The target is an IS200/IS605 family transposase from the Terrabacteria group.

Target sequence: MRMMKNSHQVYELGYHIIFCTKYRHKVLDGDVAVACRNSIAETCAAYGWGLEEIEVMPDQVHMFVTVSPQTAPAEIARTVKSISAVRIFTQFPKLKGRKFWGSGLWSPSTYFGSVGHISEETVRRYIQTQKERT

Starting nanobody binder, numbered sequentially along the chain: QVQLVESGGGLVQAGGSLRLSCAASGSISSFKMIGWYRQAPGKQREVVATSIGGDTIAYADSVKGRFTISRDNDKNTVDLQMNNLKPEDTADYYCRATRRLSSGSYDIYWGQGTQVTVSS

A model of the two together, with the target as the first chain:
Amino acid sequence: MRMMKNSHQVYELGYHIIFCTKYRHKVLDGDVAVACRNSIAETCAAYGWGLEEIEVMPDQVHMFVTVSPQTAPAEIARTVKSISAVRIFTQFPKLKGRKFWGSGLWSPSTYFGSVGHISEETVRRYIQTQKERT
Amino acid sequence: QVQLVESGGGLVQAGGSLRLSCAASGSISSFKMIGWYRQAPGKQREVVATSIGGDTIAYADSVKGRFTISRDNDKNTVDLQMNNLKPEDTADYYCRATRRLSSGSYDIYWGQGTQVTVSS
């Protein structure tokens, strides 16, 4: 067995972070999805958070990030949601006016799963509790 | 089961350039993320550049405009072109890759590192 010379961070923690658009609006498509993905990746790099995977679906974002134990996953979620909302509404102002009048881009809740396997049932239940607006 | 091997490190004067390469034992297309981290003496390891999903690239603020990450499908490597190097770039540089398993878990792989020293 070869020792990994560079495996120095005993203290990395992995988090699944999942959040939905406000009202589950299916707006993360095309150029909006690209802007969302880029904003989150740039934010993670700037803050030193290891973004390992990102998947942008029409009404939700799924992330897997690795960080030191001193970083709270809620800080990651708050920061990426805040910055991405500002950038997306700046770049796509028509989106704000009709679909998100008087609100932010993201639902206020966030799903957090730590280290390892993500439970599809738990994630599905979280998504189901994010109410759509008719 | 996956091995990552870095190469291209060395001693270079400030303002110079180096190209690091990370060779993978499996196809680089199988990774959700592949990228470069570094650790300077007495400091914590930090993200340098990441290639996520093949269409998303991000850089640490300290290296933007000077470093470029790229994939070389012919050589099955992920390269880091480092231009206008500064003494602050002196560090051990590590390749890191992440694969998502069918179970939904993640495997994380590290290379052994390559040393970069930038002299003033």
């Amino acid at each position: 067995m070869r020792m990994m010379k560079n495996s120095h961070q005993v203290y990395e923690l992995g988090y699944h972070i999942i959040f939905c658009t406000k009202y589950r609006h299916k707006v993360l498509d095309g150029d909006v999805a690209v802007a969302c993905r880029n904003s989150i990746a740039e934010t993670c790099a700037a803050y030193g958070w290891g973004l390992e995977e990102i998947e942008v679906m029409p009404d939700q974002v799924h992330m897997f990030v690795t960080v030191s134990p001193q970083t709270a996953p809620a800080e990651i979620a708050r920061t990426v949601k805040s910055i991405s909302a500002v950038r997306i509404f700046t770049q796509f102002p028509k989106l704000k006016g009709r679909k998100f009048w008087g609100s932010g881009l993201w639902s206020p809740s966030t799903y957090f799963g730590s280290v390892g396997h993500i439970s599809e049932e738990t994630v599905r239940r979280y998504i189901q509790t994010q109410k759509e607006r008719t | 089961q996956v091995q990552l091997v870095e190469s291209g490190g060395g001693l270079v004067q400030a303002g110079g350039s180096l190209r690091l390469s990370c060779a993978a034992s499996g196809s680089i297309s199988s990774f959700k993320m592949i990228g470069w981290y570094r650790q300077a003496p007495g400091k914590q390891r930090e993200v340098v550049a990441t290639s996520i999903g093949g269409d998303t690239i991000a850089y640490a603020d300290s290296v933007k405009g000077r470093f470029t990450i790229s994939r070389d499908n012919d050589k099955n490597t992920v390269d880091l072109q480092m231009n206008n190097l500064k003494p602050e770039d002196t560090a051990d540089y590590y390749c890191r890759a992440t694969r998502r398993l069918s179970s939904g878990s993640y495997d994380i792989y590290w290379g052994q590192g390559t040393q970069v020293t930038v002299s003033s």

All structures and binding outcomes here are computer predictions rather than measurements.

## Variant 1: position 52

What would you expect if I52→P were applied to the binder?

Result: Expect weaker binding, so the starting design remains the baseline. In CDR2, I52 rests against target L51 and E53. Proline keeps L51, trades E53 for I54 and makes a backbone hydrogen bond to target R37, while binder A58 gains contact with target E42. These contacts do not explain the loss, though proline may constrain the loop unfavorably.

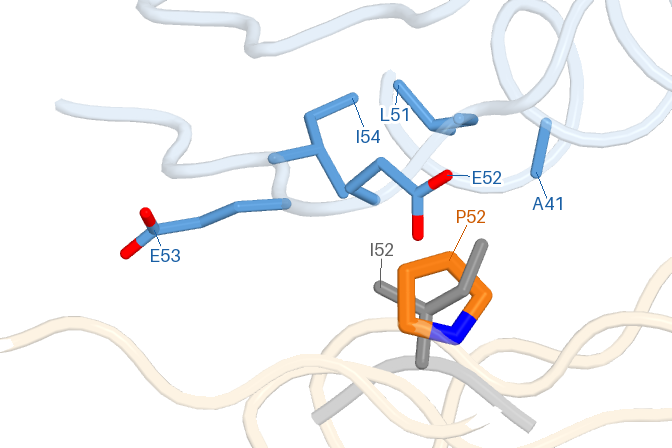
I52→P, with the old side chain in gray, the new one in orange, and target residues including L51, E53 and I54 in blue. These views use one predicted model apiece and draw its polar contacts as dashes; only those that persist from model to model count as bonds in the text.

## Variant 2: positions 55 and 56

After D55→S + T56→R, does the binder hold the target more or less tightly?

Result: Far less tightly, by prediction, and neither edit is kept. In the baseline's CDR2, D55 forms a salt bridge with target R37, and T56 lies against the same arginine. The variant cannot be placed reliably on the target. Removing a negative charge and adding a positive one beside R37 plausibly turns attraction into repulsion.

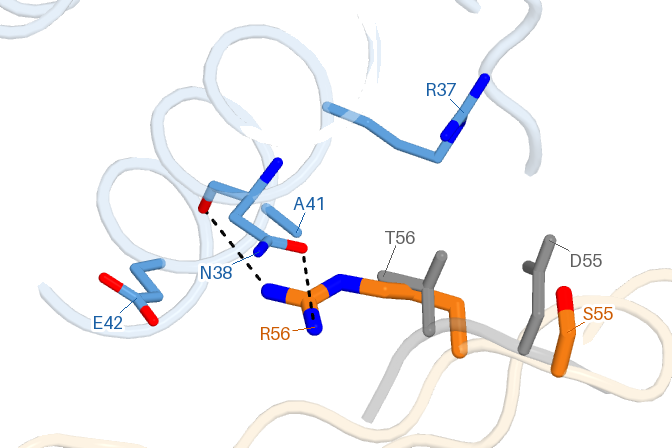
D55→S + T56→R beside target R37, N38, A41 and E42.

## Variant 3: position 105

Before S105→G goes on an order sheet, does it hurt binding?

Result: Yes, predicted binding suffers, and the baseline stands. S105 in CDR3 only grazes target G116. Glycine has no lasting target contact, and the binder shifts position. So little contact is lost that the cause may lie in the loop itself, which glycine could make more flexible.

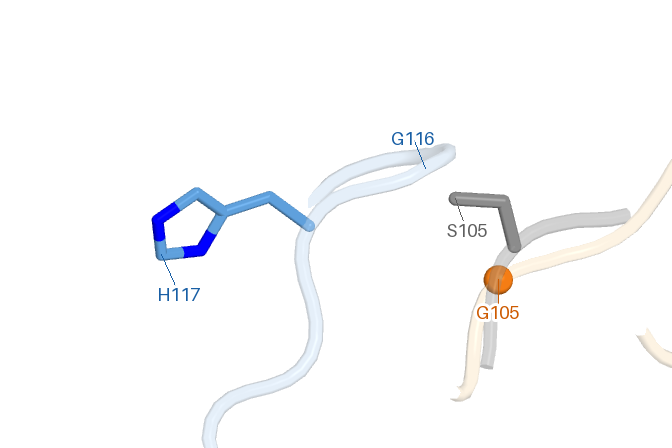
S105→G near target G116 and H117.

## Variant 4: positions 56 and 100

Does T56→E + R100→H leave binding intact?

Result: No, it severely impairs modelled binding and is discarded. Binder T56 normally leans on target R37, while R100 in CDR3 forms a salt bridge with target E53. No dependable binding arrangement emerges for the variant. Histidine, shorter and mostly neutral, is probably a poor partner for E53, but either edit could be responsible.

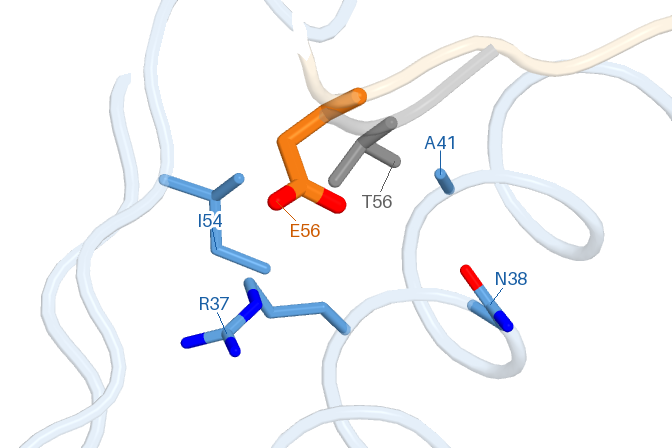
T56→E with target R37, N38, A41 and I54.

## Variant 5: positions 56 and 108

What should you expect from T56→S + I108→V?

Result: Expect much weaker binding, leaving the baseline unchanged. Binder T56 contacts target R37, and I108 in CDR3 just brushes target T66. Each edit removes only one carbon, yet the variant's placement becomes uncertain. Threonine's methyl group may support packing or loop shape, but the contacts do not account for so large a drop.

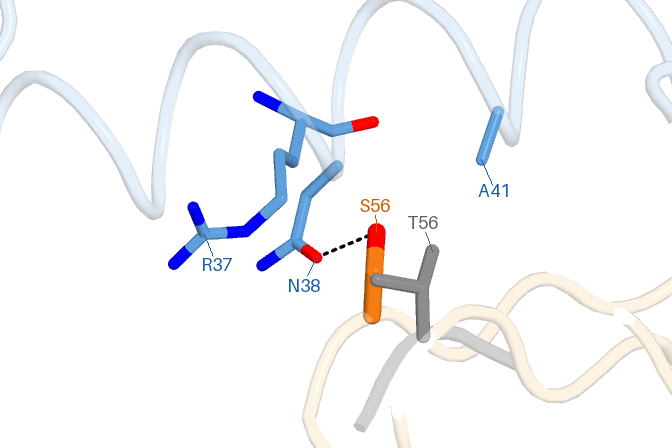
T56→S alongside target R37, N38 and A41.

## Variant 6: positions 103 and 106

After S103→K + Y106→R, is binding stronger or weaker?

Result: Weaker, the prediction suggests, so both CDR3 edits are dropped. S103 makes a backbone hydrogen bond to target H117, whereas lysine simply rests against it. Y106 packs against target H16, E53 and F64 and hydrogen-bonds to E53. Arginine keeps F64 and forms a salt bridge with E53, but loses H16.

The binder shifts, its I52 meeting target E52 and its K32 losing a salt bridge to E53. The new arginine may therefore displace an existing charge pair without any net gain.

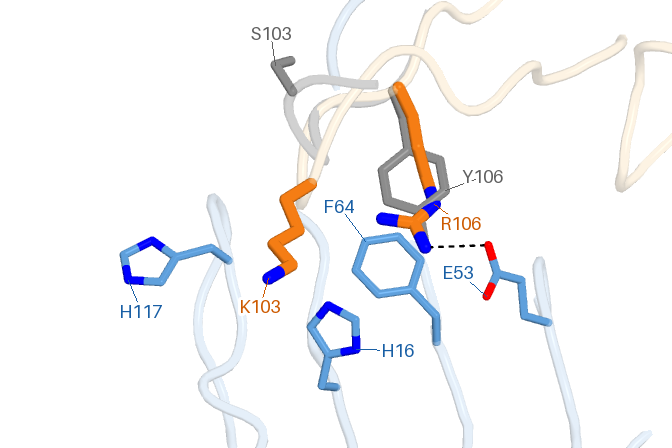
S103→K + Y106→R with target H16, E53, F64 and H117, the old binder laid onto the new pose.

## Variant 7: positions 58 and 105

If you were ordering A58→Y + S105→Y, should you expect it to hurt binding?

Result: Yes, computed binding suffers greatly, and the baseline stays. A58 in CDR2 sits against A41 on a target helix, while binder S105 lightly touches target G116. With two tyrosines, there is no trustworthy model of the complex. A large ring may not fit where alanine meets the helix, although the edit at 105 could also contribute.

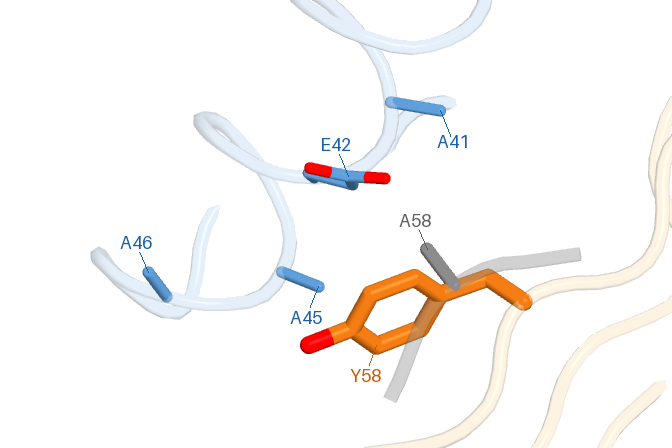
A58→Y beside target A41, E42, A45 and A46.

## Variant 8: positions 58 and 106

Does A58→T + Y106→W preserve binding?

Result: No, predicted binding falls sharply, and neither edit carries forward. Threonine retains alanine's contact with target A41. Tryptophan keeps target F64 but exchanges H16 and E53 for E52 and V115, giving up tyrosine's hydrogen bond. The binder moves, its R100 reaching F64 and its K32 losing the E53 salt bridge. Poorer engagement of E53 is a plausible cause, though the edits are not tested separately.

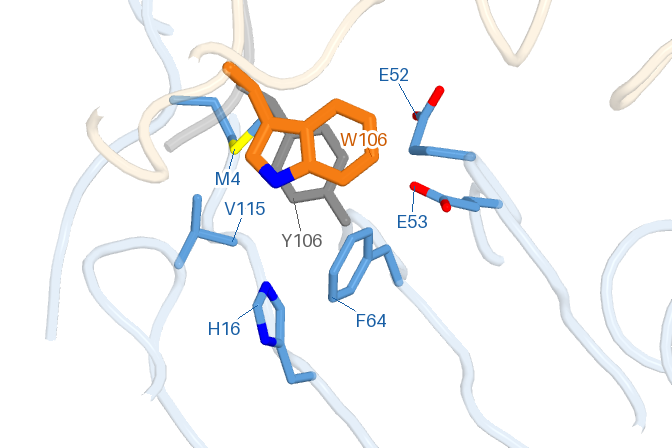
Y106→W with target H16, E52, E53, F64 and V115, the old binder laid onto the new pose.

## Variant 9: positions 107 and 108

What would you expect if the binder carried D107→E + I108→F?

Result: Expect stronger binding, and both CDR3 edits enter the baseline. Neither acidic residue at 107 touches the target consistently. I108 only skims target T66, whereas phenylalanine settles against E52, F64 and T66 on the target's strands. Binder R96 loses its hydrogen bond to T66. The ring's broader packing plausibly outweighs that loss, but an indirect contribution from E107 cannot be excluded.

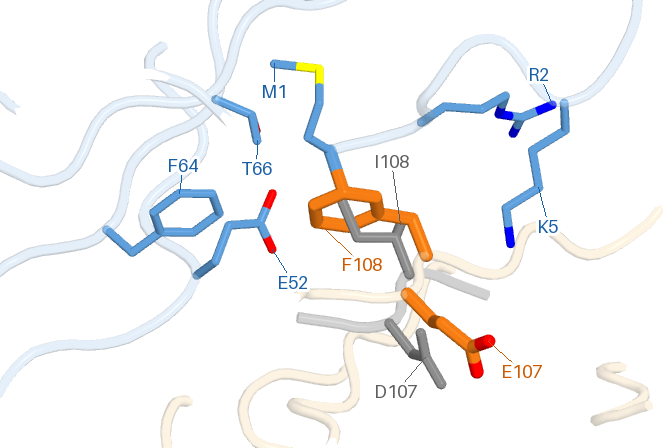
D107→E + I108→F with target residues including E52, F64 and T66.

## Variant 10: positions 58 and 59

After A58→H + Y59→L, does the binder grip more or less firmly?

Result: Much less firmly in the model, so variant 9 remains the baseline. Histidine contacts target E42 and A45 in place of A41, and leucine loses Y59's faint contact with A45. The binder repositions, bringing its I57 against target R37. Extra bulk at 58 may push CDR2 out of place on the helix, and removing the neighboring ring may also matter.

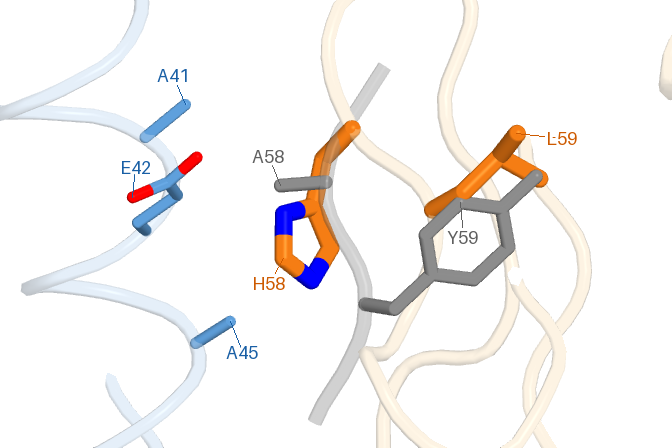
A58→H + Y59→L near target A41, E42 and A45.

## Variant 11: positions 57 and 58

Before I57→Y + A58→G is ordered, would you say it hurts binding?

Result: No, it helps predicted binding, and both edits join the baseline. I57 has no stable target contact, while tyrosine brushes target A41 and E42. Glycine replaces alanine's packing against A41 with light touches on A41, E42 and A45. Binder framework residue D61 now meets target A46, and binder I52 loses contact with target E53. Removing the side chain at 58 may let the binder settle along the helix, though neither edit can claim the gain alone.

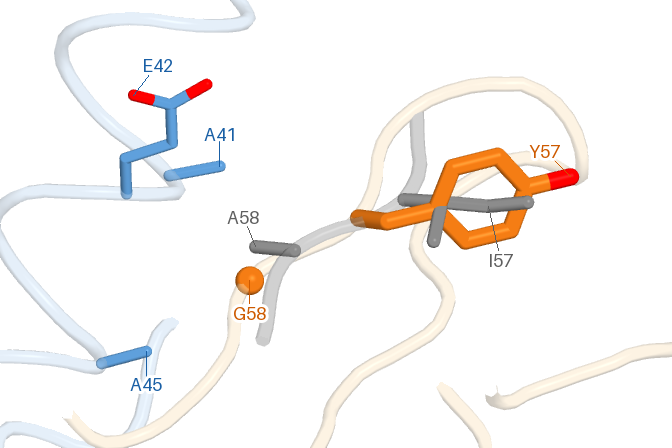
I57→Y + A58→G near target A41, E42 and A45.

## Variant 12: positions 32 and 106

Does binding remain intact with K32→G + Y106→S?

Result: No, computed binding is far weaker, and the pair is set aside. K32 in CDR1 packs against target E53 and forms a salt bridge with it, while glycine scarcely reaches target E52. Serine at 106 retains target F64 but loses tyrosine's packing and hydrogen bond with E53. Depriving that glutamate of two partners at once probably explains the drop.

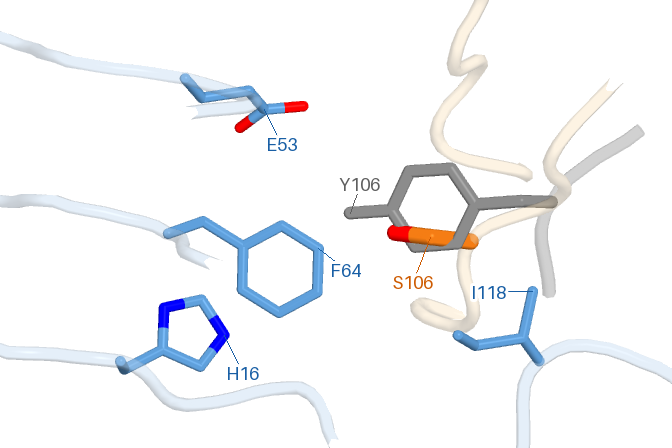
Y106→S with target H16, E53, F64 and I118.

## Variant 13: positions 52 and 106

What would you expect I52→V + Y106→F to do?

Result: Expect far weaker binding, so variant 11 is still the baseline. Valine keeps isoleucine's contact with target L51 and adds E53. Phenylalanine still lies against target E53 and F64 but lacks the hydroxyl that hydrogen-bonds to E53, and the binder shifts. This suggests that a ring alone is insufficient at 106, although the smaller residue at 52 may share the blame.

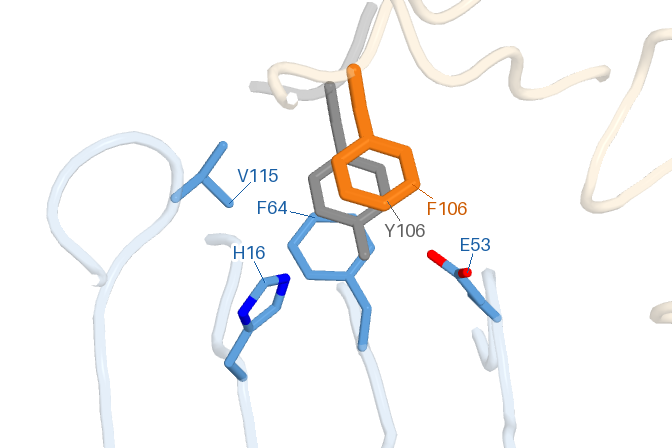
Y106→F with target H16, E53, F64 and V115.

## Variant 14: position 52

After I52→Y, is the target held more or less tightly?

Result: More tightly, by prediction, and the edit joins the baseline. I52 rests on target L51 alone. Tyrosine spans target A41, L51 and I54 and hydrogen-bonds to the L51 backbone, while binder T56 gains a hydrogen bond to target N38. This single edit owns the gain, probably because its ring fills space between helix and strand while its hydroxyl finds a polar partner.

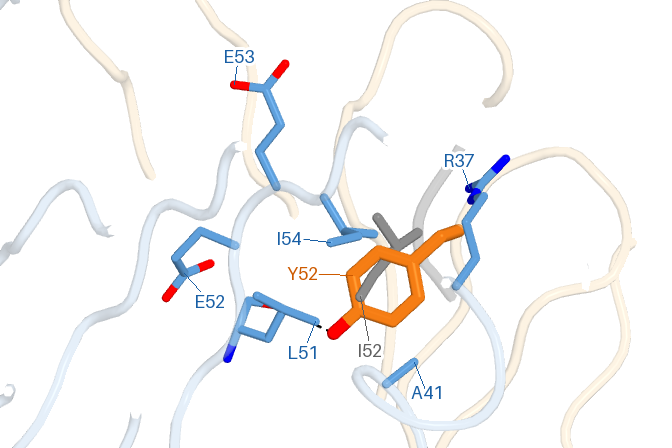
I52→Y with target residues including A41, L51 and I54.

## Variant 15: positions 55 and 96

Before you order D55→N + R96→S, does it hurt binding?

Result: Yes, modelled binding suffers badly, and neither edit is retained. In this baseline, binder D55 only grazes target N38, but R96 in CDR3 forms salt bridges with target E12 and E52. The variant has no reliable placement. Serine lacks the charge and reach to bridge those glutamates, making it the likelier cause, though its effect is not isolated.

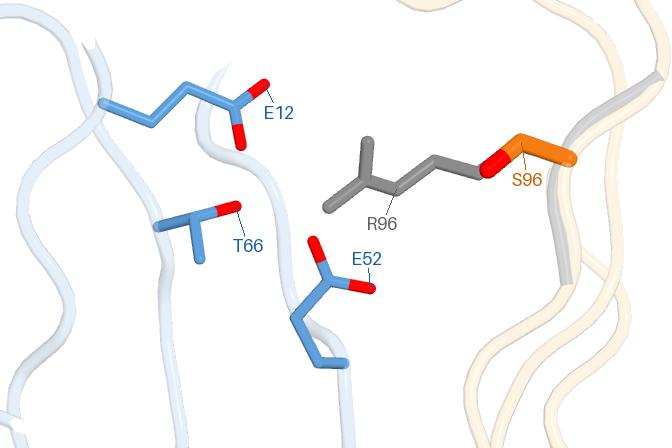
R96→S with target E12, E52 and T66, the variant laid onto the earlier design's pose.

## What this target wants

The best design overall is variant 14, which carries I52→Y + I57→Y + A58→G + D107→E + I108→F. It is predicted to bind far better than the starting design, with a confidently modelled interface.

Final sequence: QVQLVESGGGLVQAGGSLRLSCAASGSISSFKMIGWYRQAPGKQREVVATSYGGDTYGYADSVKGRFTISRDNDKNTVDLQMNNLKPEDTADYYCRATRRLSSGSYEFYWGQGTQVTVSS

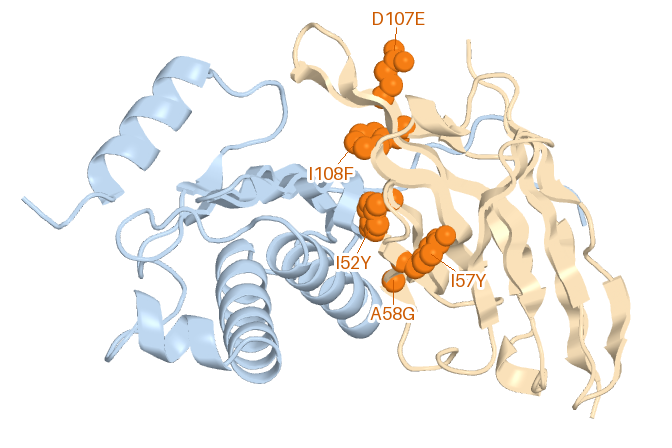
The whole final complex, with the target in pale blue, the binder in pale orange and the side chains that differ from the start as orange spheres.

The predictions favor positive charges and hydrogen-bond donors facing the target's glutamates. Binder R96 pairs with target E12 and E52, and binder K32 and R100 pair with target E53. Binder M33 and T98 pack against E52, with T98 also hydrogen-bonding to it.

They also favor aromatic rings over the target's strands. Binder Y52 covers target A41, L51 and I54, binder Y106 covers target H16, E53 and F64, and binder F108 covers target E52, F64 and T66. Both tyrosines add a hydrogen bond. Along the target helix, the favored binder has a very small residue at 58, T56 against target R37 and N38, and Y59 and D61 meeting target A46, the former through a backbone hydrogen bond.

The predictions disfavor proline at binder position 52 and glycine at 105. More tentatively, because the evidence comes from paired edits, they argue against enlarging position 58, replacing T56 or Y106, or removing the positive charge at 32, 96 or 100.